A minibinder for a Paenibacillus metallophosphoesterase

We start with an 88-residue binder that lays its third strand alongside a strand of the target, a metallophosphoesterase family protein from Paenibacillus. Two binder helices pack beside this pairing, while the binder's N-terminal loop rests on a target helix. Every structure and change in binding here comes from computation, not measurement.

Target sequence: MHDIAVLSDIHSNRHALEAVLRDIDARGIRTVVNLGDSLFGPIDPAGTAELLMQRPDMIHIRGNCDRYLLQDDMDSPTFRHAKPLLGNEALRWIASLPSKPPFVPGARTTPTPSATGGQ

Starting design: MKPLAEGFELYEEEEVSGYGKVYVFEDENGIRIAIFRVEDKYAKHVLKLILEVIANRDEDESSRDVLEDIVEAFKERFEEIKEEVDNQ

Computed backbone of the complex, before any changes:
């Protein structure tokens, strides 16, 4: 049996992320996908970024809210709160993330379906 | 399945074709975590499906909406994946 974990909507909640990662690791789950929207939030953007940056083993995707942190002209209270708390290292890390994952070699057996792809 | 972490409750559990399972946990703040449990031979194809849903997402979709799309795609397509892998 193989487990795949998919995370969403952390929104700067460092303590929740820490608890989730601890439990994922204790369960031996080695395939983890982070859908993003991790840092745009009011709780602890810097601490959350630090935890995620320590996990290059995870597949990290840049969410739509994370993209806002890379923009200079957002007129948003959340942006004004969160962006100054992030250092240049965290911002460069966000910029390095894909918004769309790379193609997975060797698993090209699923046809383009009538199933929902979100578009 | 055991609770993922303190404060996370099992929100959804679905078995697909008797060979694949998905568990969705949610906390009080609406953070969602999905766990897909499959036999090892299907795992690469299931990961591929997950990544394809992400790649085809609407630019403005939230990560929560993408997670929901992933769960639905798994439910709809895992039997096809199983049959394809078993016949190779």
């Amino acid at each position: 049996m193989h487990d795949i974990a998919v995370l969403s909507d952390i929104h700067s909640n460092r303590h929740a992320l820490e608890a989730v990662l601890r439990d994922i690791d204790a369960r031996g789950i080695r395939t983890v996908v982070n859908l993003g929207d991790s840092l745009f939030g009011p709780i602890d953007p810097a601490g959350t970024a630090e935890l995620l940056m320590q996990r290059p083993d995870m597949i990290h995707i840049r969410g739509n809210c994370d993209r806002y942190l890379l923009q200079d002209d957002m007129d948003s209270p959340t942006f004004r709160h969160a962006k100054p708390l992030l250092g240049n290292e965290a911002l460069r890390w966000i910029a390095s993330l894909p918004s769309k994952p790379p193609f997975v070699p060797g698993a090209r057996t699923t046809p383009t379906p009538s199933a929902t792809g979100g578009q | 399945m055991k609770p993922l972490a303190e404060g996370f409750e099992l929100y959804e559990e679905e078995e697909v074709s008797g060979y694949g399972k998905v568990y969705v946990f949610e906390d009080e703040n609406g953070i969602r975590i999905a766990i897909f449990r499959v036999e090892d031979k299907y795992a690469k194809h299931v990961l591929k499906l997950i990544l394809e849903v992400i790649a085809n997402r609407d630019e403005d979709e939230s990560s929560r909406d993408v997670l929901e799309d992933i769960v639905e795609a798994f439910k709809e397509r895992f039997e096809e994946i199983k049959e394809e892998v078993d016949n190779q």

Binder residues 32 to 38 pair through their backbone with target S8, V6, I4 and H2. Binder I50, I54 and L67 cover greasy target side chains, and the loop leading into the second helix meets a polar patch. Each step mutates the current lead, at first the starting design, and is compared with it.

If E39K/E84S were made, would binding to the target suffer? No, it is predicted to hold steady. Binder residue 39 leans on target M1 with either charge, and residue 84 has no lasting contact before or after. The lead stays.

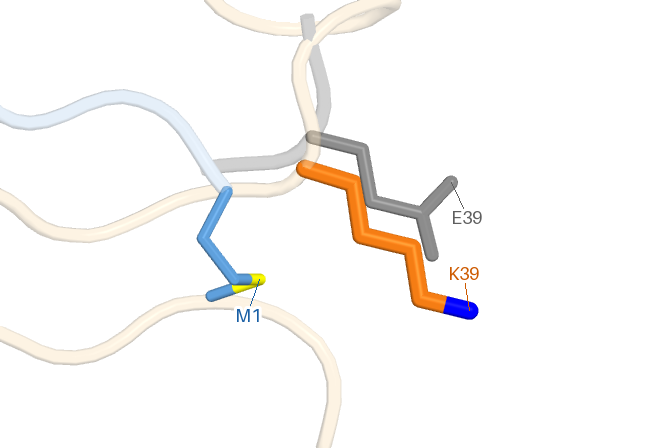
E39K beside target M1, with the old side chain gray, the new one orange and target residues blue. The close-ups each come from a single predicted structure, whose polar contacts are dashed; a bond that most other predictions lack is treated as absent in the text.

In the computational model, does D60Q/R77E tighten or loosen the complex? Neither; it is about unchanged. Binder D60 has a salt bridge to target R67 and a backbone hydrogen bond to target N64, whereas neutral glutamine only grazes N64. Residue 77 stays off the interface. The exposed salt bridge may be worth little, and we keep the lead.

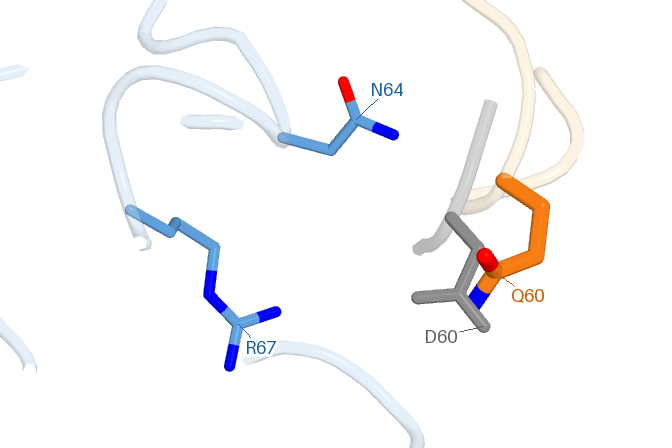
D60Q with target N64 and R67.

Would E39K/I54M tighten or loosen the grip on the target? Neither, the model suggests. Binder K39 again rests on target M1. Flexible M54 keeps isoleucine's contacts with target L35, I61 and P101 and reaches V33 too, but neighbouring contacts with target V104 and A107 fade. Neither mutation is kept.

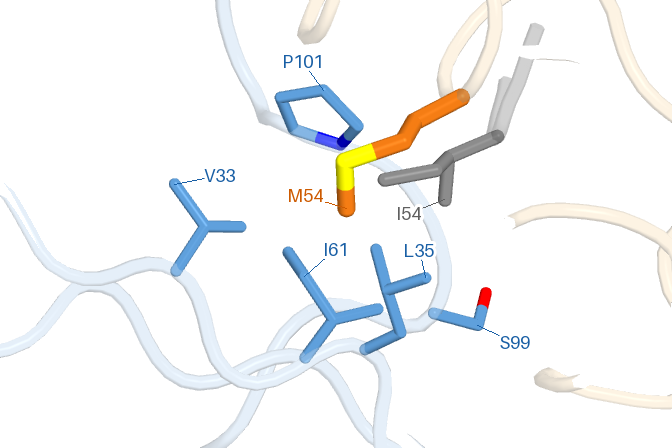
I54M among target V33, L35, I61 and P101.

Which way does R37T shift affinity for the target? In neither direction, by prediction. Binder R37 forms a salt bridge with target D3; threonine offers a hydrogen bond instead and still touches target M1. A neutral polar partner seems to be enough, and the lead stands.

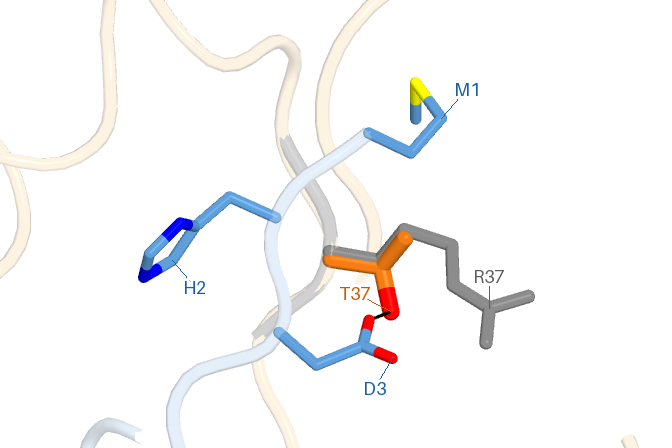
R37T near target M1, H2 and D3.

May I ask whether V53A/R77Q is bad news for binding? It is predicted to be neither good nor bad. Neither binder position holds on to the target, before or after, and small contact shifts elsewhere bring no net benefit. We leave both mutations behind.

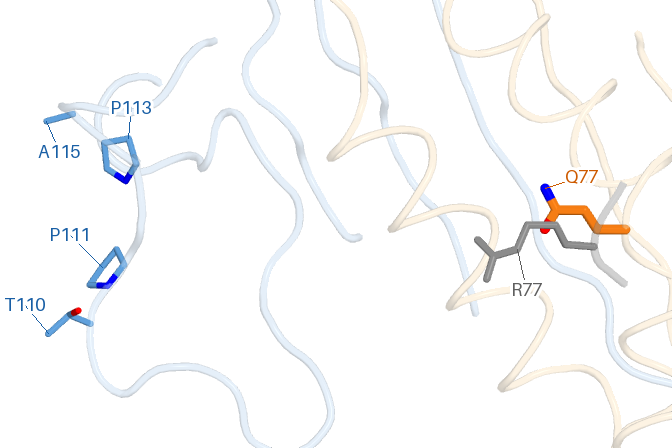
R77Q with target T110, P111, P113 and A115.

If we made E39I/R77H, would binding suffer? No, the model has it holding steady. Isoleucine packs on target M1 as glutamate did, so a greasier residue 39 apparently adds little, and H77 finds no steady partner. The lead is unchanged.

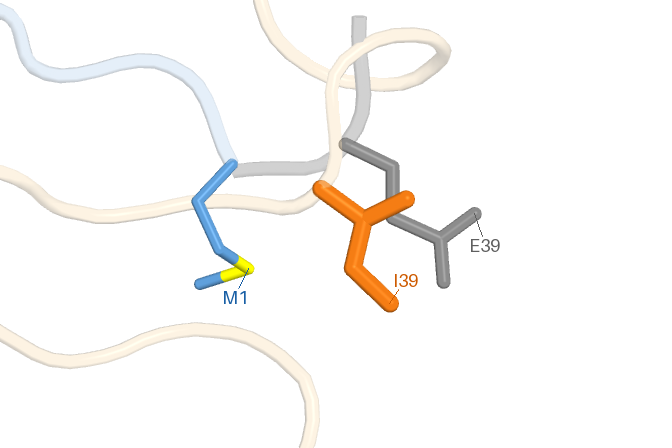
E39I next to target M1.

Does I54F/E61L tighten or loosen the modelled complex? It does neither. The aromatic ring meets the same target L35, I61 and P101, while binder residue 61 only brushes target N64 in either form. This patch seems to accept several hydrophobic shapes without rewarding bulk, so I54 and E61 stay.

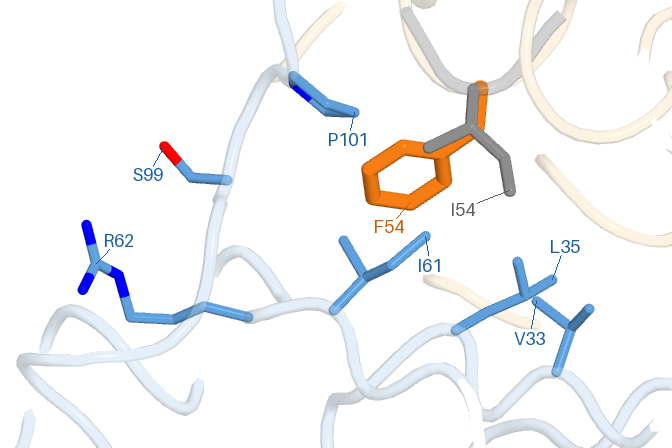
I54F among target L35, I61 and P101.

Would A55S tighten or loosen the grip? Tighten it, according to the model. Binder residue 55, near the end of the first helix, still packs on target P101 and now hydrogen-bonds through its backbone to target K100. Binder S63 also gains a bond to the backbone of target L35, though some contacts around the first helix disappear. A slight reseating of that helix may explain the gain, since the new bond at 55 does not use serine's hydroxyl. A55S enters the current lead.

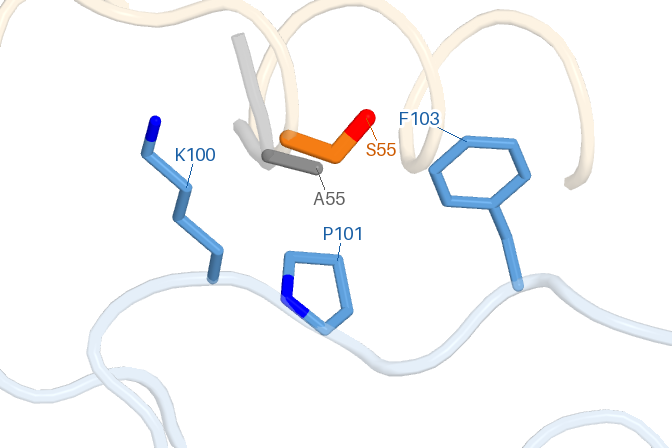
A55S beside target K100, P101 and F103.

Can you predict how E39Y shifts affinity? Computed affinity stays about level. Tyrosine packs on target M1, which glutamate hardly reaches in this lead, but covering that chain end apparently earns little. E39 remains.

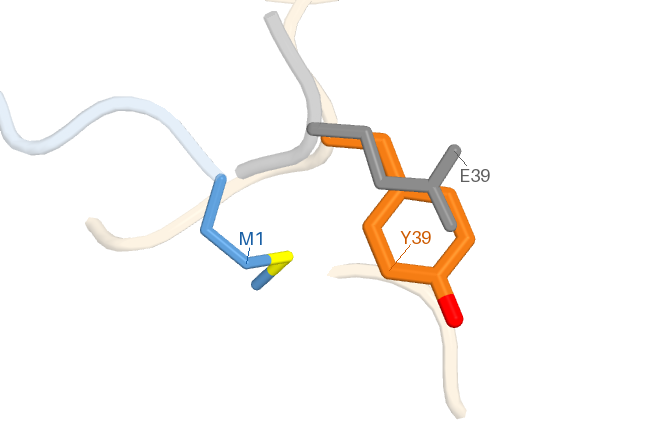
E39Y alongside target M1.

Is I31D/R32V bad news for binding? Yes, the prediction is that it weakens binding. Binder I31, at the start of the pairing strand, packs on target I10 and N13; aspartate only skims them and their neighbours. V32 preserves the backbone pairing with target S8 but loses a further hydrogen bond to it. Putting a negative charge beside greasy I10 and acidic D9 of the target is a plausible cause, though the two mutations cannot be separated. Both are discarded.

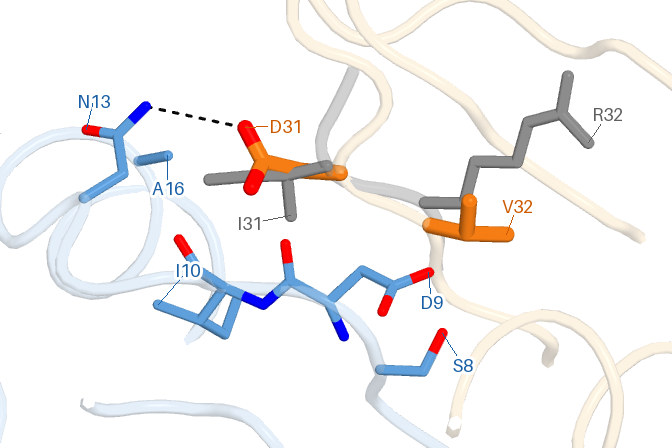
I31D/R32V with target S8, D9, I10, N13 and A16.

With I31V/S62N, would binding suffer? No, it is predicted to improve. Valine keeps binder residue 31 hydrophobic and well suited to a strand, holding target I10 and trading N13 for A16. Residue 62 only grazes target D37 and N64 either way, but nearby binder R57 regains hydrogen bonds to the backbone of target R62 and S99. Binder R32 loses its additional bond to target S8 here too, which suggests that bond is dispensable. Either mutation could be responsible, and both join the lead.

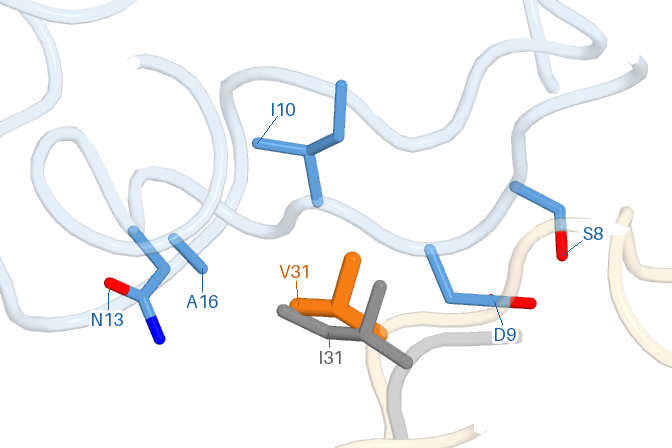
I31V near target I10, N13 and A16.

In the model, does P3K/I33V tighten or loosen the complex? It tightens it. Binder residue 3 bonds to target R27 through its backbone, whether proline or lysine. On the strand, residue 33 keeps target L7 and switches from I24 to V20, while binder V31 lets go of target A16. The smaller valine may fit better against the target helix, or losing proline may relax the loop; the contacts do not decide it. The pair is carried forward.

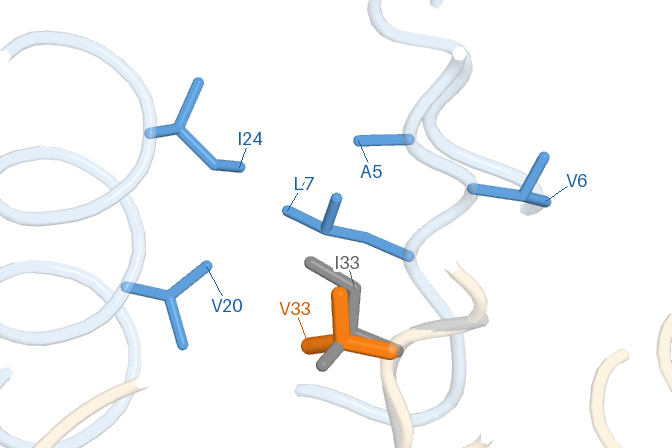
I33V among target L7, V20 and I24.

Would R57K/R64Y tighten or loosen the grip? Probably neither, by the computation. Lysine keeps the hydrogen bond to the backbone of target S99, gives up the one to R62 and leans on K100. Binder residue 64 bonds to target D9 through its backbone, which tyrosine can do equally well. The lead keeps both arginines.

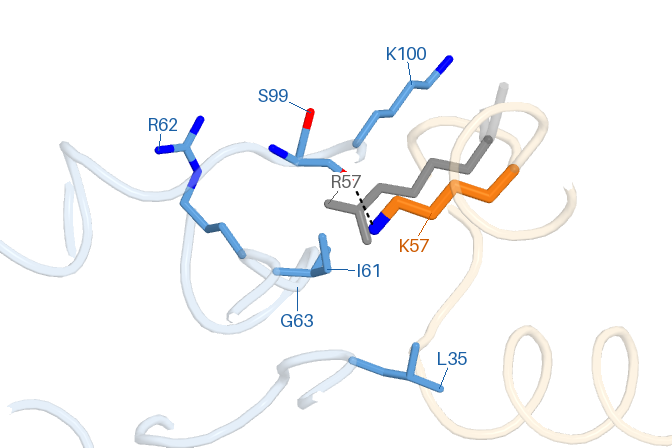
R57K with target R62, S99 and K100.

In which direction does V38A move affinity? Neither; predicted affinity is about the same. Binder residue 38 pairs with target H2 backbone to backbone, and trimming the side chain leaves that intact. We stay with V38.

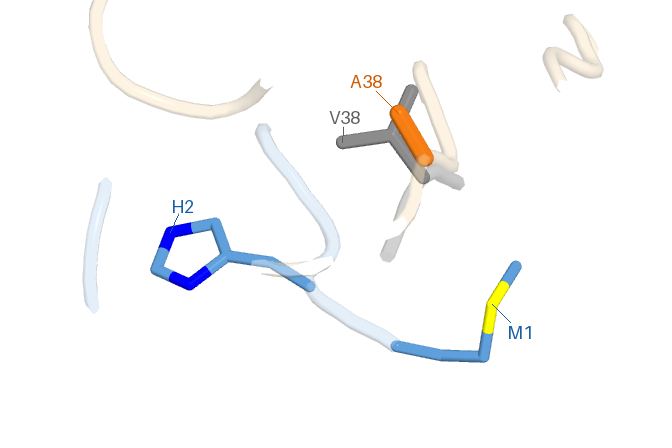
V38A beside target M1 and H2.

And is I50Y bad news for binding? Neither good nor bad, the model says. Binder I50 covers target I4 and V6, whereas the larger, more polar tyrosine packs only on I4. New contacts from binder I35 to target I29 and binder D40 to target M1 may compensate. The lead does not change.

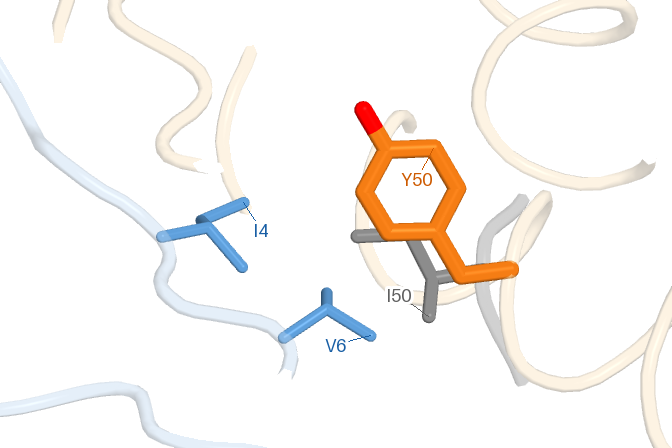
I50Y with target I4 and V6.

If S55L/N56D were made, would binding suffer? No, it is expected to hold steady. In the current lead, binder S55 rests on target P101 and V104. Leucine packs on K100 and P101 and makes a backbone hydrogen bond to K100, while binder K48 picks up target V104. Residue 56 has no steady contact either way. Serine's hydroxyl therefore looks inessential, but the pair brings no gain and is not adopted.

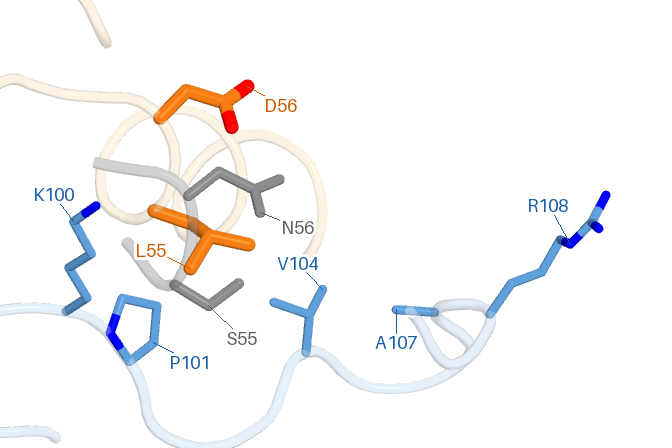
S55L/N56D near target K100, P101 and V104.

The best design overall carries P3K/I31V/I33V/A55S/S62N. It is predicted to bind far better than the start, with a confidently modelled interface.

Final design: MKKLAEGFELYEEEEVSGYGKVYVFEDENGVRVAIFRVEDKYAKHVLKLILEVISNRDEDENSRDVLEDIVEAFKERFEEIKEEVDNQ

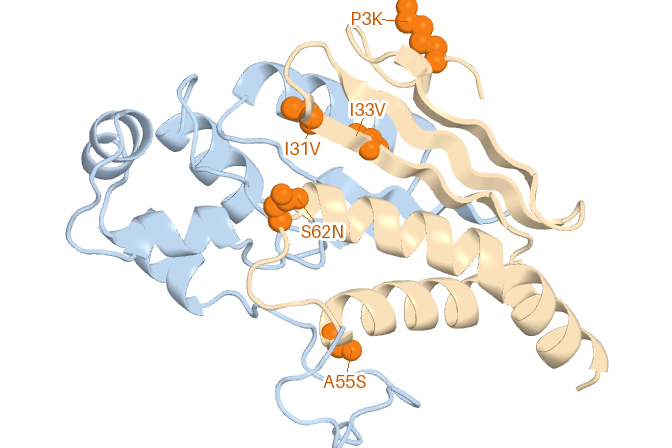
The whole final complex, with the target pale blue, the binder pale orange and side chains that differ from the start as orange spheres.

So what does this target want? The predictions favor a binder strand whose residues 32, 34, 36 and 38 pair with the target backbone from S8 to H2. They favor compact hydrophobic side chains at binder 31 and 33, facing target I10, L7 and V20, although each valine arrived with a second mutation. Avoid aspartate at 31 together with valine at 32, the one combination predicted to weaken binding.

Around the strand, the favored design keeps binder F36, V46, I50, I54, V66, L67 and I70 as a greasy cover over target I4, V6, L35, I61 and P101. Most of these were never varied, and larger residues at 50 and 54 bring no predicted gain. At binder 55, beside target P101, serine is favored over alanine, and leucine with D56 does about as well.

At the polar rim, binder R57 and S63 hydrogen-bond to the target backbone, and S63 also to target D37. The salt bridges from binder 37 and 60 appear replaceable, and the predictions give little reason to spend effort on binder 39 or on positions away from the target, such as 77 and 84.